The antibody covered a largely helical surface, with adjoining loops, on an integrase from Methylovulum. All structures and effects on binding described here came from computational prediction, and are best read as plausible estimates rather than measurements.

The target sequence was: MSILADEIRRLAHRYVRKGGKAHRRKQVQKLLLFVAWVETQEPVGHPARLGKRHVIGFWRAHDGLSDKTRYGYWLALCVLWGWLDKPGKPPRPFLRG

The starting antibody variable domains, numbered sequentially along each chain, were: VH: EVQLQQSGAELVRPGASVKLSCTASGFTYTSDVMHWVKQRPEQGLEWIGRIYLKSGDARYAPKFQDKATITADTSSNTAYLQLSSLTSEDTAVYYCTRPVFVNLPLFAYWGQGTTLTVSS VL: DIQMTQTTSSLSASLGDRVTISCRASQDVFGLLNWYQQKPDGTVKLLIYYASNLQSGVPSRFSGSGSGTDYSLTISNLEQEDIATYFCQQFSGSPPTFGGGTKVEIK

Co-folded model of the target and the binder:
Amino acid sequence: MSILADEIRRLAHRYVRKGGKAHRRKQVQKLLLFVAWVETQEPVGHPARLGKRHVIGFWRAHDGLSDKTRYGYWLALCVLWGWLDKPGKPPRPFLRG
Amino acid sequence: EVQLQQSGAELVRPGASVKLSCTASGFTYTSDVMHWVKQRPEQGLEWIGRIYLKSGDARYAPKFQDKATITADTSSNTAYLQLSSLTSEDTAVYYCTRPVFVNLPLFAYWGQGTTLTVSS
Amino acid sequence: DIQMTQTTSSLSASLGDRVTISCRASQDVFGLLNWYQQKPDGTVKLLIYYASNLQSGVPSRFSGSGSGTDYSLTISNLEQEDIATYFCQQFSGSPPTFGGGTKVEIK
């Protein structure tokens, strides 16, 4: 399966317990789906090695999703960027309508 | 037509090895991963492992690490499951299964199953 | 490993009944849970993915629900072709794991 998935679950542990809110759980689900997709493209041994190219690739591979859905993924990725102490924000999706 | 065609039933003796095959057809643009699942009547379904067909990168559940070897032949779109040092515990139906687009273990396509009987 | 438990191994119901099959995970799976149907001849079909999404080609009488550790599959109007064994499966953790199955029979 995915080493990244296990690490995402570990990073999210306090995030979902502290809030207990449905939206936080849904964001973690999106992150699990994102990292699962990344691992179909290349091996990534640790979440710290996730980068802009993985996010851009995700947008390209999922250009059939609605703008609203991709924005939801982007918000979840912003949370991940914070957990990983990465500068700035992840790349935004190409919006189409 | 997306299809996973598995090799025929096997009857083997304890201590032997066996190699099962699964050939994919009808996939134009899909994930390049194949998974193997074991089913025994009393133990249900168990994930064995998966292989990326192009890279040959295989990964196994810990329980099967020393039992199973998964390989692939990209030119024929075929994955193989080799089981070694067979015992009665290996008597089962073995399925190959494949996810749709994203290589998640969201098993949309299943082979017909191959029955392996290990009997002295 | 995340253990998946289907407490009911077998159930009998009448045609037209509403049938609910339960699945419990040993820890939160964040809705990354699928349901499969295995017919008596051994053929396996994906019914529900991500806890509640109906796979293409699956009759609308099938639905899934749940969150956290508790999930269920519902057949709103049991039909003859629904005689099968139903399995839940998580892919939130590694390895992916299955429930023990629930066999549905017609009375």

In this design, the initial lead, light-chain Phe30, Leu32, Tyr50 and Phe91 gathered around target Leu32 and Leu33, while nearby polar residues engaged target Arg9 and Arg25. The heavy chain reached target Met1, Ala36, Glu39 and Thr40.

The first mutant combined heavy-chain Arg59Pro with light-chain Ser94Leu and left predicted binding about the same. Proline gave up the arginine's contact with target Met1, whereas leucine kept the serine's contact with Met1 and added Ser2. Neither replacement was kept.

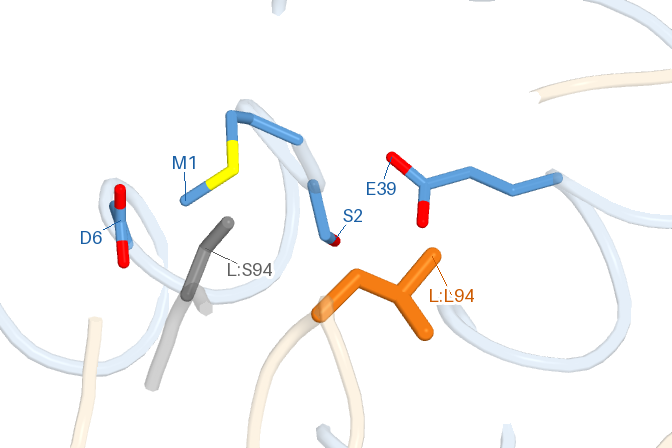
Light-chain Ser94Leu is shown near target Met1 and Ser2, with the old side chain gray, the new one orange and target residues blue. Only one of the repeated predictions is pictured each time, with dashes for its possible hydrogen bonds; the description keeps to bonds found in a majority of the models.

Light-chain Phe30Val and Ser94Gly together were predicted to diminish binding. Phe30 had lain against target Val16, Arg25, Val28 and Leu32, and Ser94 against Met1. The mutant could not be placed reliably, so loss of packing by the smaller residues was only an inference.

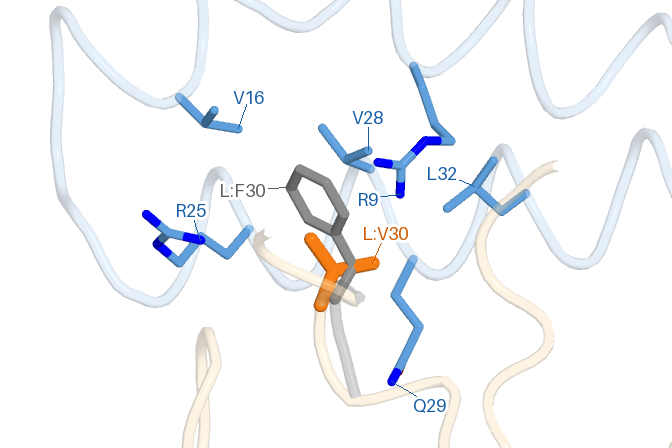
Light-chain Phe30Val is overlaid on the earlier pose beside target Val16, Arg25, Val28 and Leu32.

Heavy-chain Asp32Asn was predicted to boost binding, and this mutant became the current lead. The replacement removed a negative charge from CDR-H1, but neither residue touched the target consistently, and light-chain Phe30 lost contact with target Val16. The contacts did not explain the gain.

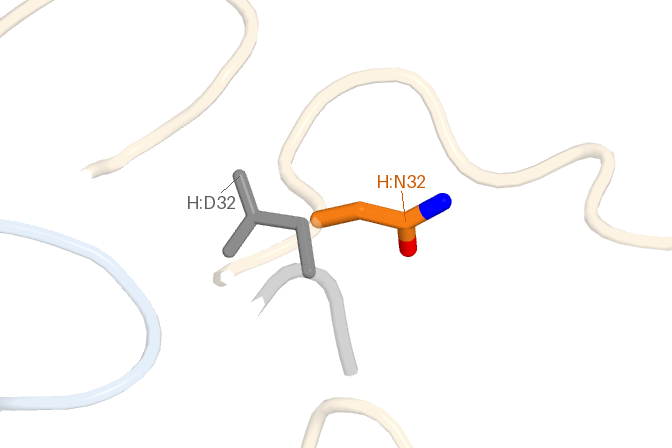
Heavy-chain Asp32Asn is shown with no target residue close enough to draw.

Pairing heavy-chain Arg50Ile with Tyr52Asp made little difference to predicted binding, and the lead stood. Both old side chains had hydrogen-bonded to the backbone of target Glu39. In a shifted pose, Ile50 met target Thr40 and Asp52 had no lasting partner, while heavy-chain Arg59 bonded to the Glu39 backbone, perhaps compensating.

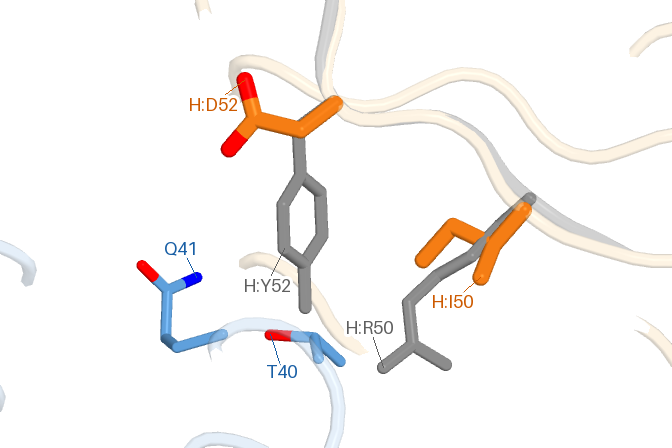
Heavy-chain Tyr52Asp and Arg50Ile appear near target Thr40 and Gln41, with the old binder overlaid on the new pose.

A mutant carrying heavy-chain Tyr52Lys with light-chain Gly31Leu and Gly93Pro had diminished predicted binding. Tyr52 had rested on target Glu39, Glu42 and Pro43, whereas the glycines had only grazed the surface. No dependable pose emerged, and the effects could not be separated.

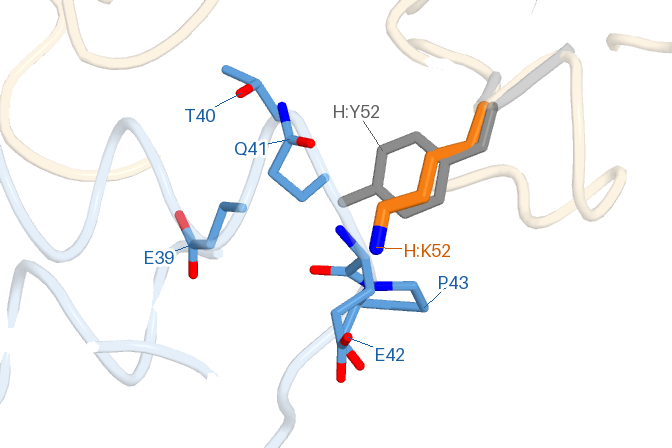
Heavy-chain Tyr52Lys is overlaid on the earlier pose beside target Glu39, Glu42 and Pro43.

Heavy-chain Val102Tyr with light-chain Gly93Thr and Ser94Thr was also expected to diminish binding. Val102 had brushed target Trp37, while the light-chain pair sat by the target's N-terminal residues. Each replacement added bulk, so crowding was possible, but the modelled complex was too uncertain to show it.

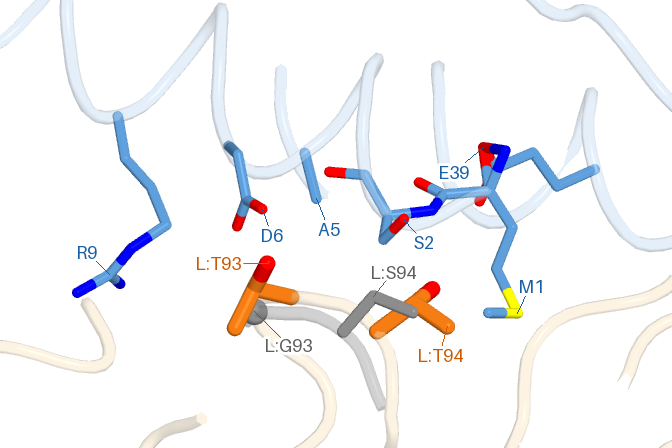
Light-chain Ser94Thr and Gly93Thr are overlaid on the earlier pose near target Met1, Ser2, Asp6 and Arg9.

Combining heavy-chain Val102Ile with light-chain Gln27Val and Phe30Tyr was predicted to boost binding, and all three entered the current lead. Val27 exchanged a hydrogen bond to target Arg9 for packing, Tyr30 added packing against target Val16 and Gln29, and Ile102 made no persistent contact. The pose shifted, and light-chain Ser94 formed backbone hydrogen bonds with target Met1 and Ser2. No single replacement could be credited.

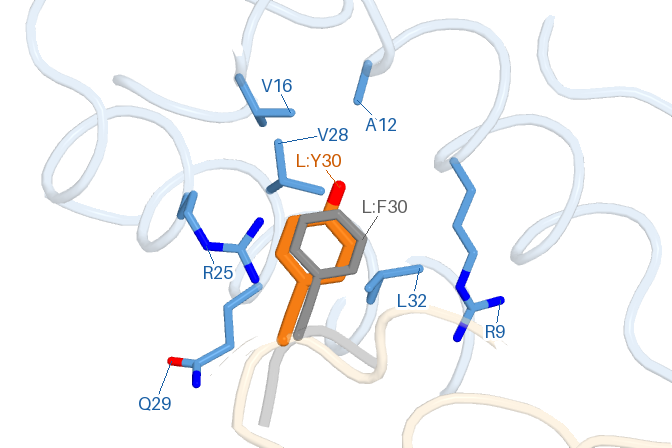
Light-chain Phe30Tyr is shown among target Val16, Arg25, Val28, Gln29 and Leu32.

Light-chain Tyr30Met alone was predicted to diminish binding sharply. The tyrosine had spread across target Val16, Arg25, Val28, Gln29 and Leu32, and the mutant had no trustworthy placement. Methionine is hydrophobic but flexible, which suggested that this patch preferred a broad, rigid ring.

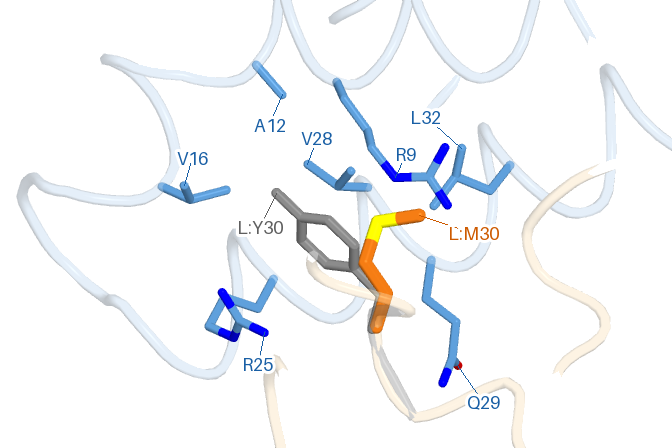
Light-chain Tyr30Met is overlaid on the earlier pose beside target Arg25, Val28, Gln29 and Leu32.

With heavy-chain Asn103Ser and light-chain Asp28Asn, predicted binding was greatly diminished. Asn103 had contacted target Trp37 and His62, and Asp28 had formed a salt bridge with target Arg25. A neutral amide cannot supply that charge pairing, although the unresolved pose left the cause open.

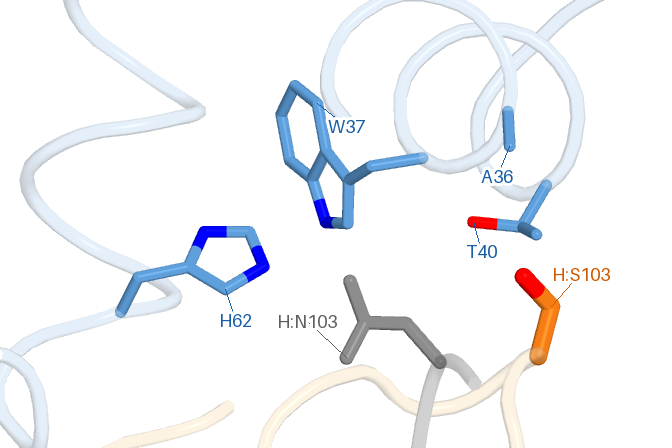
Heavy-chain Asn103Ser is shown near target Trp37, Thr40 and His62.

Heavy-chain Pro105Lys with light-chain Gly93Ala was predicted to boost binding greatly, and this mutant became the current lead. Neither proline nor lysine held a steady target contact, and alanine, like glycine, only skimmed the surface. The pose moved, however, bringing heavy-chain Thr30 into hydrogen bonding with target Gln41, and heavy-chain Asn32 with target Thr40 and Gln41. Some light-chain contacts with target Met1, Arg9 and Val16 lapsed. Removing proline's backbone constraint may have let CDR-H3 settle differently.

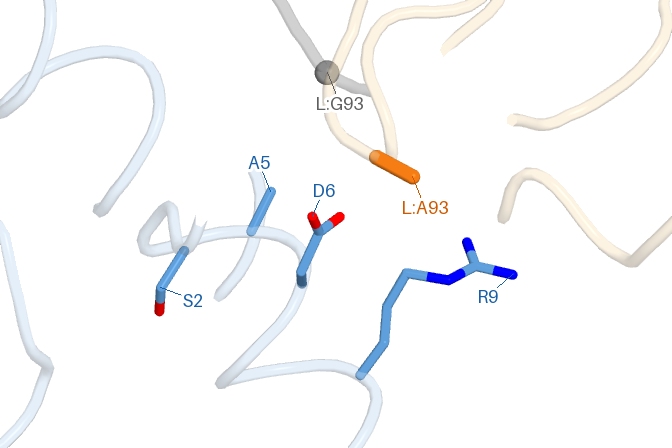
Light-chain Gly93Ala is shown near target Ser2, Ala5, Asp6 and Arg9.

The light-chain reversions Tyr30Phe and Ala93Gly left predicted binding essentially unchanged and were not adopted. Phenylalanine reproduced the tyrosine's contacts, and glycine stayed peripheral. The hydroxyl and methyl groups thus seemed dispensable, pointing indirectly to heavy-chain Pro105Lys as the source of the preceding gain.

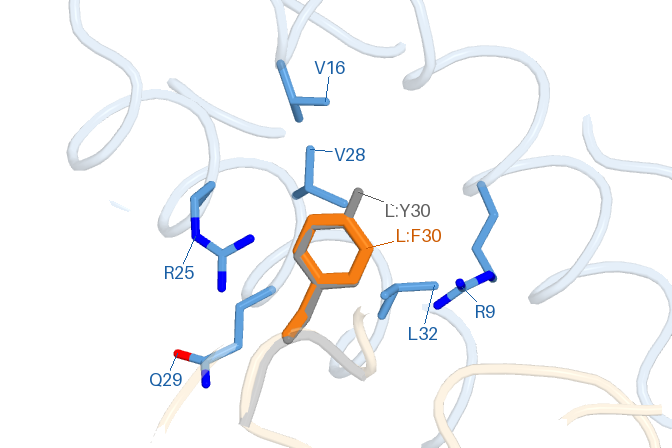
Light-chain Tyr30Phe is shown among target Arg9, Arg25, Val28, Gln29 and Leu32.

Heavy-chain Arg50Tyr, Tyr52Arg and Asn103Leu were jointly predicted to diminish binding. Arg52 took over the salt bridge to target Glu39 from Arg50, and Tyr50 met target Met1. Leu103 touched target Leu65 but lacked the asparagine's hydrogen bonds to His62 and Gly64. Heavy-chain Thr30 and Asn32 also lost their bonds, so the new packing may not have repaid the polar losses.

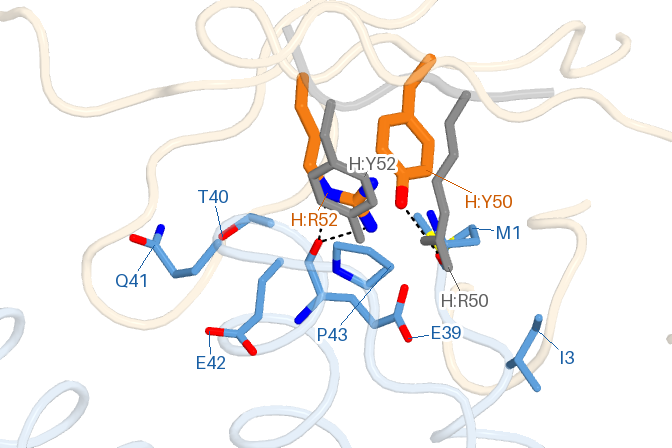
Heavy-chain Tyr52Arg and Arg50Tyr are shown near target Met1, Glu39, Glu42 and Pro43.

Heavy-chain Asp57Glu with Phe101Asp severely diminished computed binding. Glu57 preserved the contact with target Pro43, but Asp101 abandoned target Ala36, Trp37 and Thr40, which the phenylalanine had covered. Hydrogen bonds to target Gln41, Glu42 and His62 were also lost. Exchanging a ring for a carboxylate beside a largely nonpolar patch was the likelier cause, though it was not tested alone.

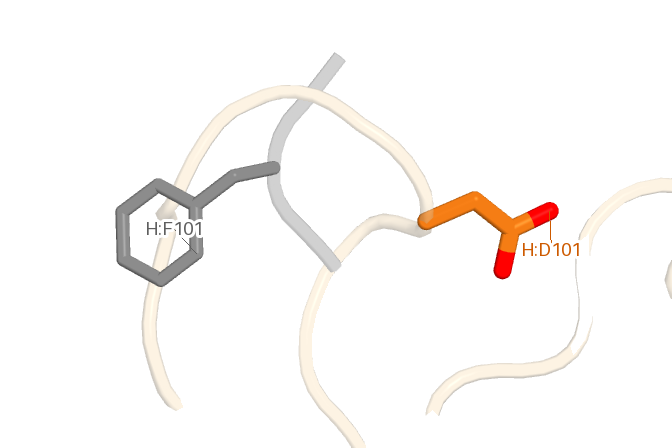
Heavy-chain Phe101Asp is shown with the old binder overlaid on the new pose and no target residue close enough to draw.

For heavy-chain Ile102Pro with light-chain Val27Gln and Tyr30Phe, the prediction was diminished binding. Pro102 engaged target His62 more closely, Gln27 regained its hydrogen bond to target Arg9, and Phe30 kept the ring's contacts, while heavy-chain Pro99 left target Thr40. These mostly added contacts did not readily explain the decline.

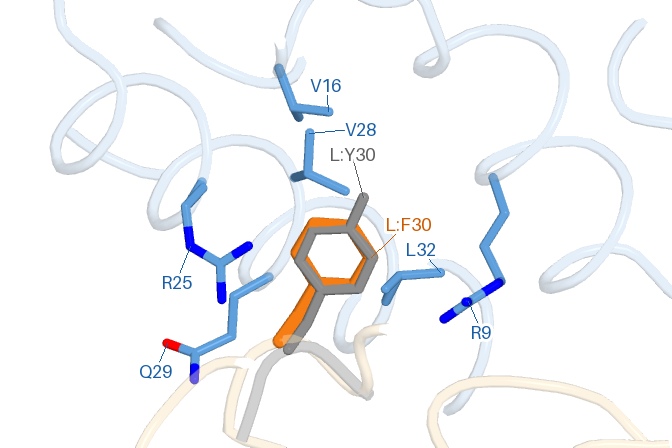
Light-chain Tyr30Phe is shown beside target Arg9, Val16, Arg25 and Leu32.

On its own, heavy-chain Asn103Ser had little predicted effect on binding, and the lead was retained. Serine preserved the hydrogen bonds to target His62 and Gly64, with some packing moving from His62 to Leu65. This tolerance implicated light-chain Asp28Asn in the earlier paired loss, although that mutant came from a different lead.

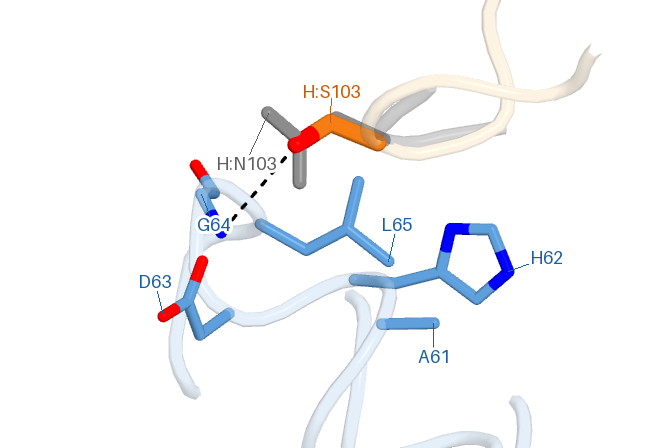
Heavy-chain Asn103Ser is shown near target His62, Gly64 and Leu65.

Heavy-chain Leu104Phe with light-chain Ser92Asn was predicted to diminish binding strongly. Leu104 had nestled among target Phe58, His62, Leu65 and Tyr73, and Ser92 had hydrogen-bonded to target Arg9. Either larger residue might have fitted poorly, but no reliable complex was obtained.

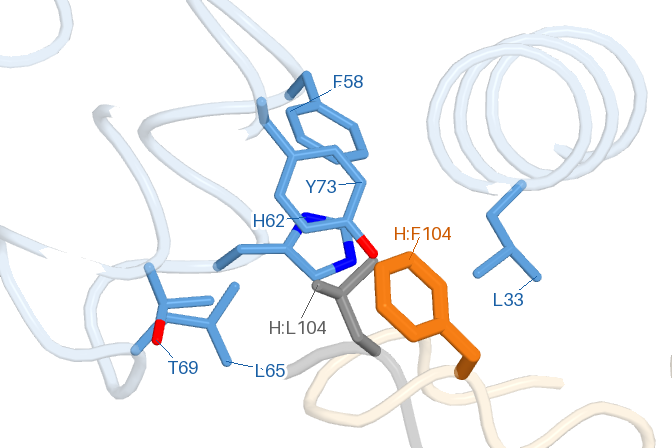
Heavy-chain Leu104Phe is shown among target Phe58, His62, Leu65 and Tyr73.

Heavy-chain Ile102Val with light-chain Tyr30Phe and Ala93Gly kept predicted binding roughly level and did not displace the lead. Val102 and Gly93 made only glancing contact, like their predecessors, and Phe30 retained most of the tyrosine's packing. These starting residues appeared adequate in this background.

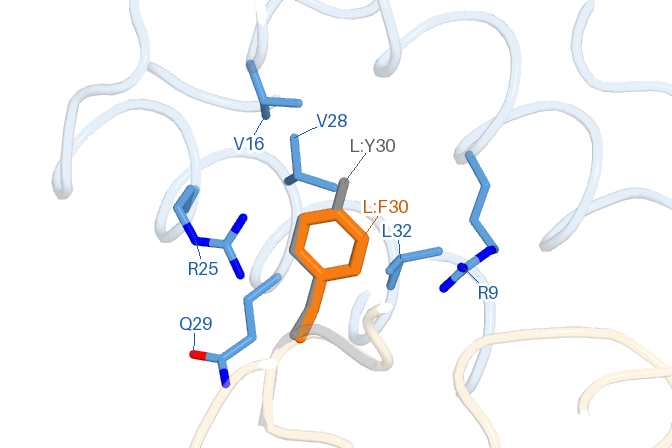
Light-chain Tyr30Phe is shown against target Arg9, Arg25, Val28 and Leu32.

The best design overall carried heavy-chain Asp32Asn, Val102Ile and Pro105Lys with light-chain Gln27Val, Phe30Tyr and Gly93Ala. Its interface was modelled with confidence, and its predicted binding far exceeded that of the start.

Its sequences were: VH: EVQLQQSGAELVRPGASVKLSCTASGFTYTSNVMHWVKQRPEQGLEWIGRIYLKSGDARYAPKFQDKATITADTSSNTAYLQLSSLTSEDTAVYYCTRPVFINLKLFAYWGQGTTLTVSS VL: DIQMTQTTSSLSASLGDRVTISCRASVDVYGLLNWYQQKPDGTVKLLIYYASNLQSGVPSRFSGSGSGTDYSLTISNLEQEDIATYFCQQFSASPPTFGGGTKVEIK

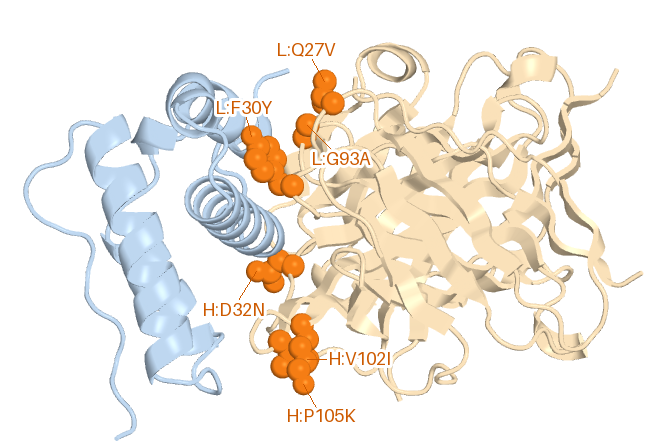
The final complex is shown with the target pale blue, the binder pale orange and side chains that differ from the start as orange spheres.

Taken together, the predictions favored an aromatic ring, phenylalanine or tyrosine, at light-chain position 30 against target Arg25, Val28 and Leu32. Evidence from combined replacements also supported an acidic light-chain Asp28 opposite target Arg25 and a small, polar light-chain Ser92 beside target Arg9. On the heavy chain, they favored Phe101 over target Ala36 and Trp37, leucine at 104 by target Phe58 and Tyr73, and asparagine or serine at 103 to bond with the target loop around Gly64. Heavy-chain Asn32 was preferred to aspartate, and probably Lys105 to proline, although neither made steady contact when introduced. Heavy-chain Arg50 and Tyr52 engaged target Glu39 but appeared replaceable in an earlier lead. The clearest change to avoid was loss of the ring at light-chain 30, followed, less certainly, by neutralizing light-chain 28, charging heavy-chain 101, or enlarging heavy-chain 104 and light-chain 92.